Designing a minibinder against Yersinia SseE

The target was pathogenicity island 2 effector protein SseE from Yersinia: MKFNSQHIEQYLLSKGCVIQSAFFENSTIKLGSEFLFDEYRVIYRIEQRELIICSLEISTEKNTPGNFLALFNFLHKLGKEIADILIVRMLVIDNIANQPLRLMRSRLIRVLIAKGAFSKNIDGNDWLLFDVSTGK

The starting design was a minibinder of 78 residues: QKPLGPLLGSKIYDKVIKVFEKNFPPKDAQEFKKFFDRLILNPEYSGTFESFQRLINIFLAMKDSSIGRALIEFLRSL

Backbone model:
Amino acid sequence: MKFNSQHIEQYLLSKGCVIQSAFFENSTIKLGSEFLFDEYRVIYRIEQRELIICSLEISTEKNTPGNFLALFNFLHKLGKEIADILIVRMLVIDNIANQPLRLMRSRLIRVLIAKGAFSKNIDGNDWLLFDVSTGK
Amino acid sequence: QKPLGPLLGSKIYDKVIKVFEKNFPPKDAQEFKKFFDRLILNPEYSGTFESFQRLINIFLAMKDSSIGRALIEFLRSL
């Protein structure tokens, strides 16, 4: 399935990103499209005018809270710049216990909420959403 | 290091595999099983929240989230 990809691809290309299809392991299961941003491999889909962040994978061994906030700001601006997108959405996983990582994740989520994100329960799971519909 | 090997063959493990077999062709279901077994048997790989979080995020973001829900149920059994 091809996303409504022209505007997103133009934006990502203008930022120097390369886009390709993402598949699960060696299967034919298409997960979405992917690009690299700093040390992150981002897999995304667009469904019903939502930019859904399916996966954030570290492409190097480095991981810092500042790098994540930079990625988030990039994704938020991407959502704001693409007229077809009304919501940027990613899953909040609060049921996976790794206490140091969970504490750091909670802090990052609070920062994102202070920047305008909100939680929404969809099909029994909490998602973190940004409304980017203003002016569209 | 938290071992997950005892979960192989469990009822919850079988539930995840059956949901995947129901939703994908046999070849793709087998690729998932190979990945899932490696995740469970490799303590360095299976012990990271990032690996489980990515797996859950990927499948919860798909149009049919039944696989993601089964994965969450599996994780809660730990």

The site spanned target strands bearing the nonpolar L31, I43, I52, L91 and W127, along with neighboring loops and charged residues such as R45, E57, R105 and D123. All complexes described here were models, and all binding outcomes were predicted from them rather than measured. Each round made swaps in the running best binder, initially the starting design.

Round 1 swapped R to Q at position 54 and I to A at position 58, both in helix 3. The design ranked far better. The starting binder had lacked a reliable placement, but now its Q54 rested against target I43, while its A58 met target L31 and made a backbone hydrogen bond to target R45. Less bulk or less positive charge may have let the helix settle. Both swaps were carried forward, their separate effects unknown.

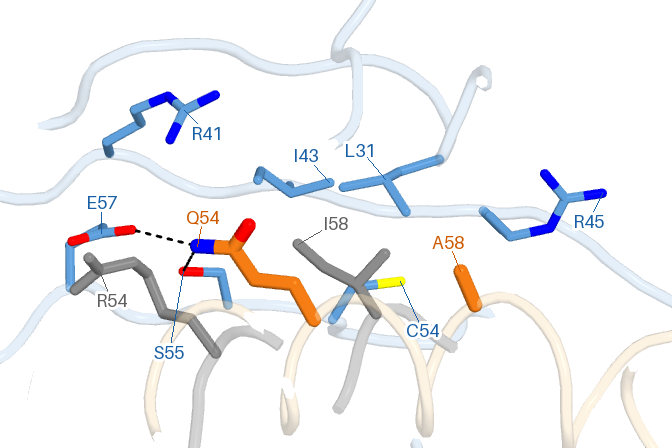
R to Q at position 54 and I to A at position 58 near target L31, I43 and R45, with old side chains gray, new ones orange and target residues blue. Dashes in these pictures mark polar contacts in a single prediction; the text goes by what most predictions agree on, which may be fewer bonds.

Round 2 tried E to D at loop position 44 and F to I at position 52 in helix 3, and ranked far worse. Binder E44 had made a backbone hydrogen bond to target N98, and binder F52 had lain against target I93. Neither smaller replacement held a lasting contact, and binder F49 also left target I93 and R105, suggesting that this whole patch had loosened.

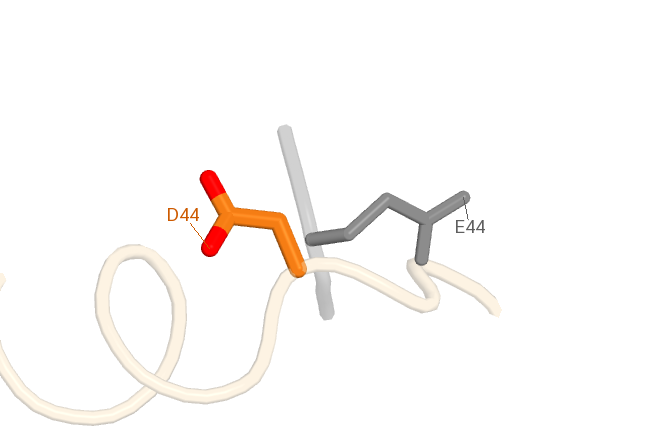
E to D at position 44, with the old binder overlaid on the new pose and no target residue close enough to draw.

In round 3, E to Q at position 50 in helix 3 ranked worse. Binder E50 had formed a salt bridge with target R105, although it lay near the like charge of target E57. Neutral glutamine kept no steady contact. The attraction had probably been worth more than the repulsion cost, and E50 stayed.

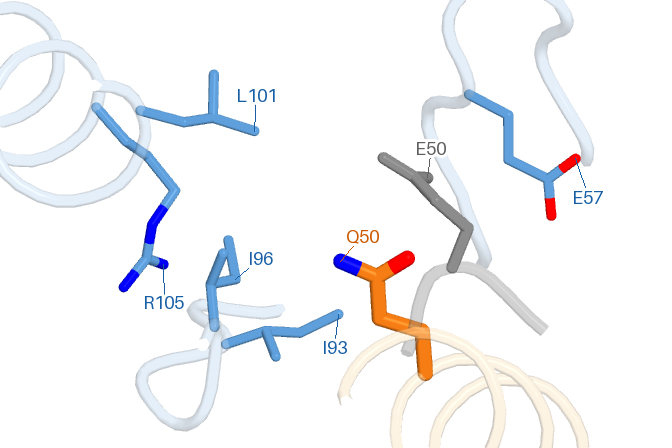
E to Q at position 50, near target E57 and R105.

Round 4 swapped I to K at position 72 in helix 4, and the result ranked better. Isoleucine had only grazed target D123 and N125, whereas lysine lay against D123 and formed a salt bridge with it. A long, positive side chain evidently suited this acidic loop residue. Binder Q53 also gained contact with target V92, and K72 joined the running best.

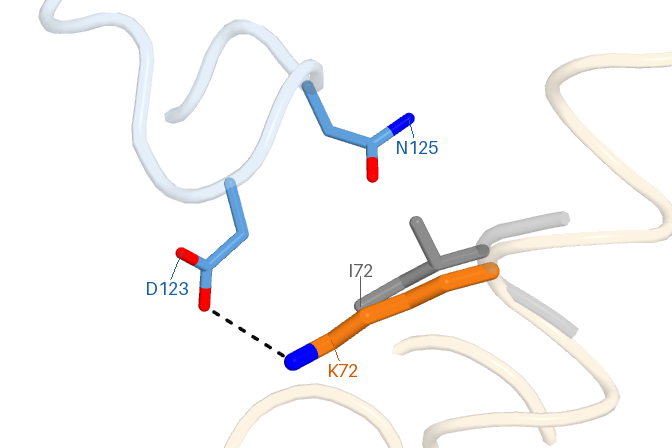
I to K at position 72, near target D123 and N125.

Round 5 combined F to R at position 52 with A to G at position 58. This pair ranked far worse. The old side chains had touched target I93 and L31 respectively, but the variant could not be placed with confidence. Arginine brought charge to a nonpolar contact, and glycine tends to destabilize helices, so either could have been responsible.

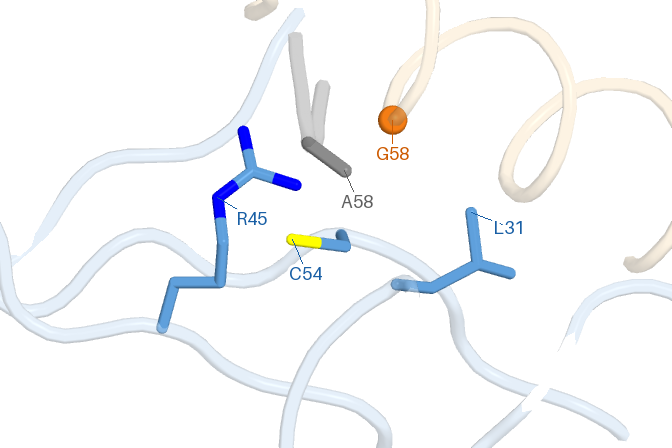
A to G at position 58, with target L31, R45 and C54.

With F to V at loop position 24 and E to H at position 50, round 6 ranked far worse. Valine still touched target I29, as phenylalanine had. Histidine made hydrogen bonds to target S55 and E57 but gave up the salt bridge to target R105, and binder F52 lost target I93. The new bonds apparently did not compensate, though the smaller valine may also have mattered.

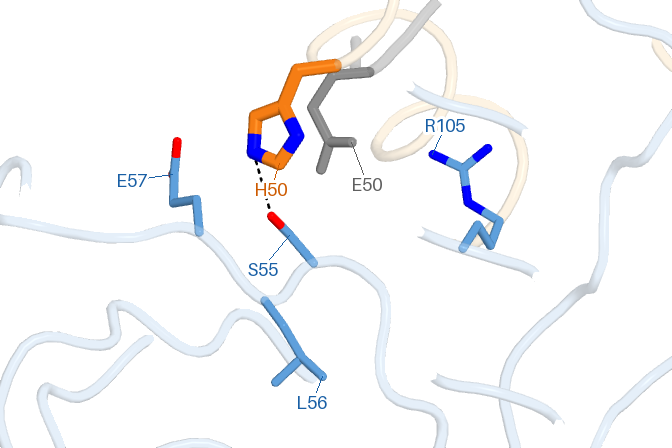
E to H at position 50, with target S55, E57 and R105.

Round 7 introduced M to F at loop position 62 and K to F at position 72. The variant ranked far worse. Methionine had leaned on target R45 and lysine had paired with target D123, but now no dependable arrangement emerged. Lost charge pairing or the poor fit of a rigid ring could have explained this.

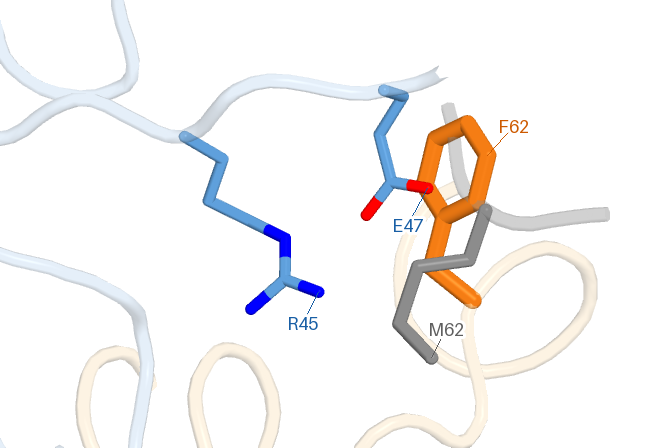
M to F at position 62 near target R45 and E47, with the variant overlaid on the earlier design's pose.

Round 8 made a single swap in helix 3, A to L at position 61, which ranked far worse. Alanine had sat against target I52, while leucine merely brushed target R45. Binder M62 lost target R45 and binder S51 lost target E25, as though the larger side chain had displaced the helix.

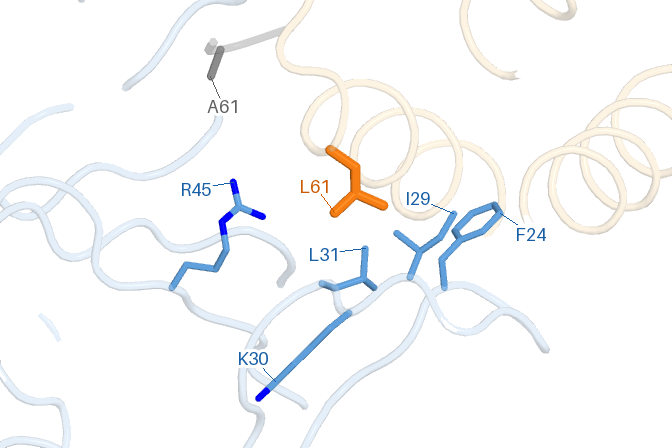
A to L at position 61 near target L31 and R45, with the old binder overlaid on the new pose.

In round 9, E to P at position 31 in helix 2 and A to K at position 58 together ranked far worse. Proline kept glutamate's contact with target S27 but not N26. Lysine retained target L31 and hydrogen bonded to the backbone of target K30, yet brought its charge close to the positive target R45. Binder F20 and F59 both lost target I29. Repulsion, crowding and helix distortion by proline were all plausible causes.

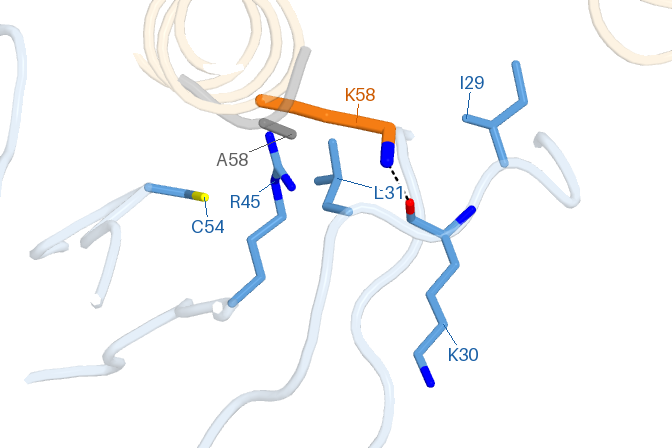
A to K at position 58, with target K30, L31 and R45.

Round 10 paired F to V at position 24 with Q to R at position 54, and ranked far worse. Valine again kept target I29. Arginine retained glutamine's contacts with target I43 and S55 and added a salt bridge to target E57, but approached the positive target R41. Binder F52 lost target I93. Arginine may have fitted poorly, although the accompanying valine prevented a firm conclusion.

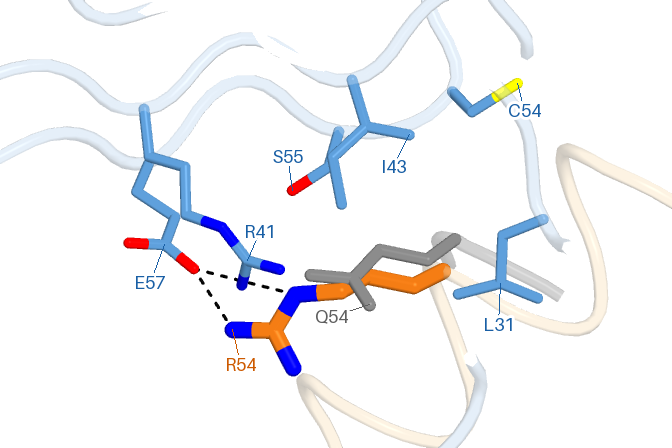
Q to R at position 54, with target R41, I43 and E57.

Round 11 tested D to N at position 28 in helix 2 and N to D at position 57 in helix 3. It ranked far worse. Binder D28 had hydrogen bonded to target T28, and binder N57 to the backbone of target I53 and L91, whereas the variant had no trustworthy pose. Asparagine's side chain can donate hydrogen bonds and aspartate's normally cannot, so these similar shapes may have mismatched their partners.

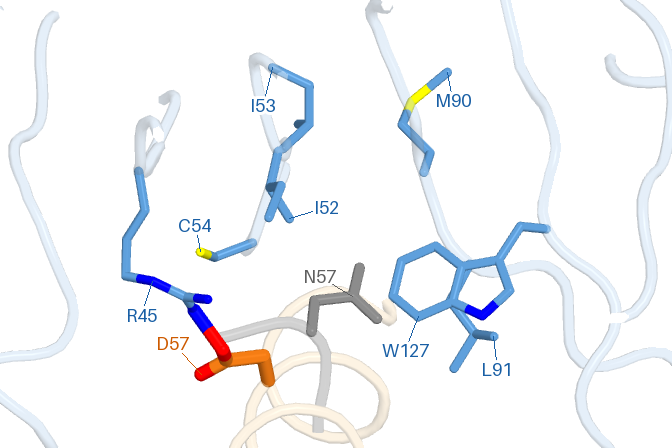
N to D at position 57, with target I53, C54 and L91.

Round 12 swapped E to A at position 31 and N to T at position 57, giving a design that ranked better. Alanine only skimmed target S27, where glutamate had touched both N26 and S27. Threonine gave up asparagine's bonds to the target backbone, kept target C54 and L91, and reached target W127. Binder L60 also gained target L91 and N125. Improved nonpolar packing may have outweighed the lost bonds, but neither swap was tested alone. Both entered the running best.

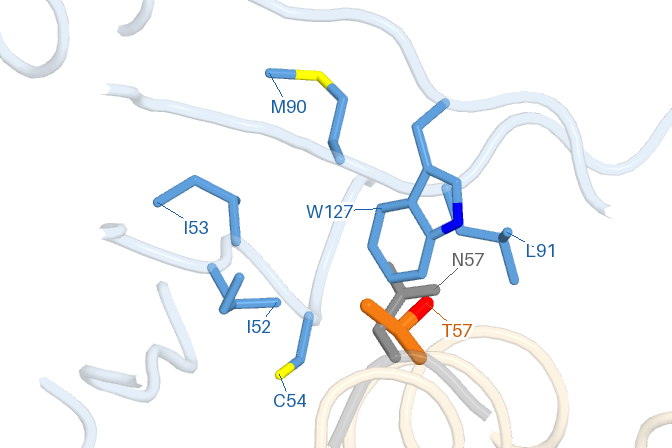
N to T at position 57, with target C54, L91 and W127.

In round 13, R to A at position 76 in helix 4 left the ranking about the same. Neither residue held a contact with the target, which fitted the result, although binder L60 lost target N125. The swap was not kept.

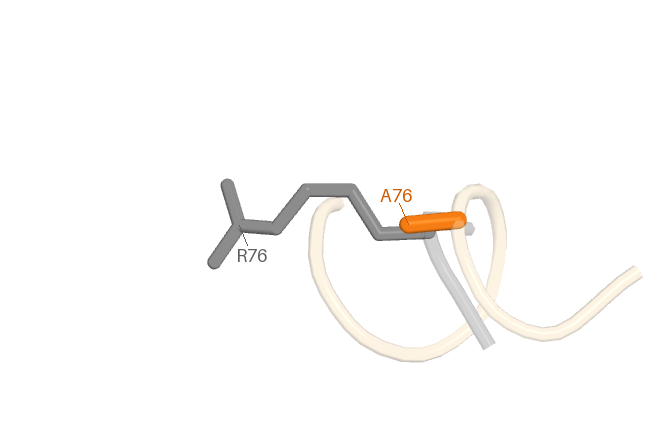
R to A at position 76, with no target residue near enough to show.

Round 14 tried M to E at position 62 and S to V at position 77 in helix 4. It ranked about level with the running best. Glutamate replaced methionine's packing against target R45 with a salt bridge, perhaps an even trade, while binder position 77 made no lasting contact either way. Neither swap was retained.

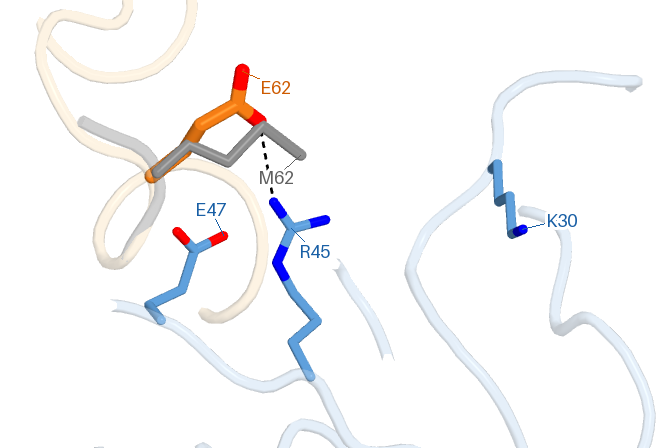
M to E at position 62, with target K30, R45 and E47.

Round 15 combined Q to S at position 53 in helix 3 with A to L at position 61, and ranked far worse. Glutamine had hydrogen bonded to target R105 and the backbone of target L91, but the shorter serine scarcely reached target C54 and I93. Leucine kept target I52 and added W127, while binder M62 lost target R45. Either swap could have contributed.

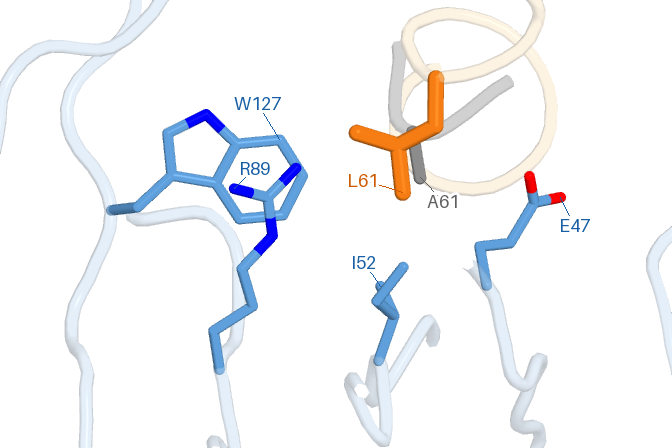
A to L at position 61, with target I52, R89 and W127.

Round 16 applied A to L at position 61 alone to the running best. This ranked far worse, so the leucine was sufficient without the serine. It touched target W127 as well as I52, but binder T57 lost target L91 and binder M62 again lost target R45. The extra bulk seemed to gain its own contact at its neighbors' expense.

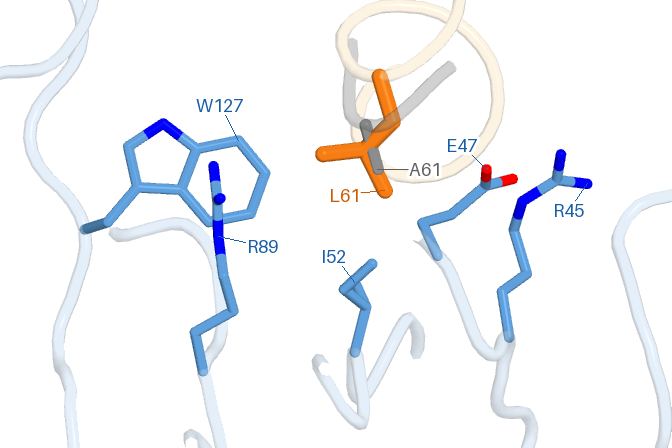
A to L at position 61, with target R45, I52 and W127.

The overall best was the design from round 12: QKPLGPLLGSKIYDKVIKVFEKNFPPKDAQAFKKFFDRLILNPEYSGTFESFQQLITAFLAMKDSSIGRALKEFLRSL

It carried A31, Q54, T57, A58 and K72, ranked far better than the start, and had a confidently predicted interface.

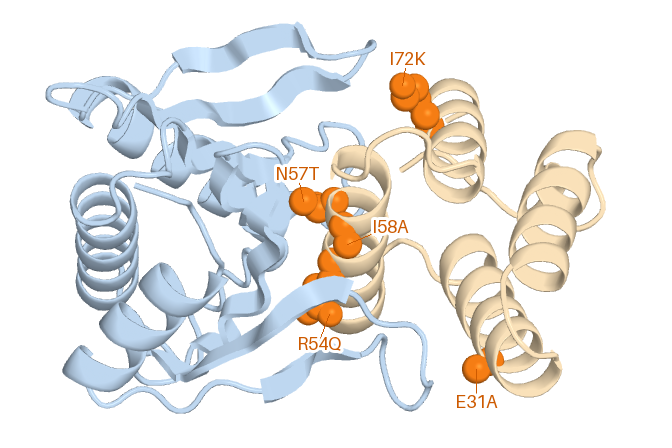
The whole final complex, with the target pale blue, the binder pale orange and side chains that differ from the start as orange spheres.

The predictions favored an interface centered on binder helix 3, with small side chains facing the target strands: A58 against target L31, A61 against target I52, and T57 against target C54, L91 and W127. Neutral Q54 lay on target I43, aromatic F49 and F52 covered target I93, and Q53 supplied hydrogen bonds. Around this helix, binder F20 and F24 met target I29, and binder D28 bonded to target T28. Many of these preferences rested on paired swaps or contacts alone. Single swaps supported alanine at position 61, positive lysine at position 72 near target D123, and glutamate at position 50, although its salt bridge was absent from the final model.

Binder position 62 appeared to accept methionine or glutamate beside target R45, and positions 76 and 77 tolerated the swaps tried. The predictions most clearly disfavored leucine's bulk at position 61. Less certainly, they argued against long positive side chains at positions 54 and 58, and against removing the aromatic rings at positions 24 and 52.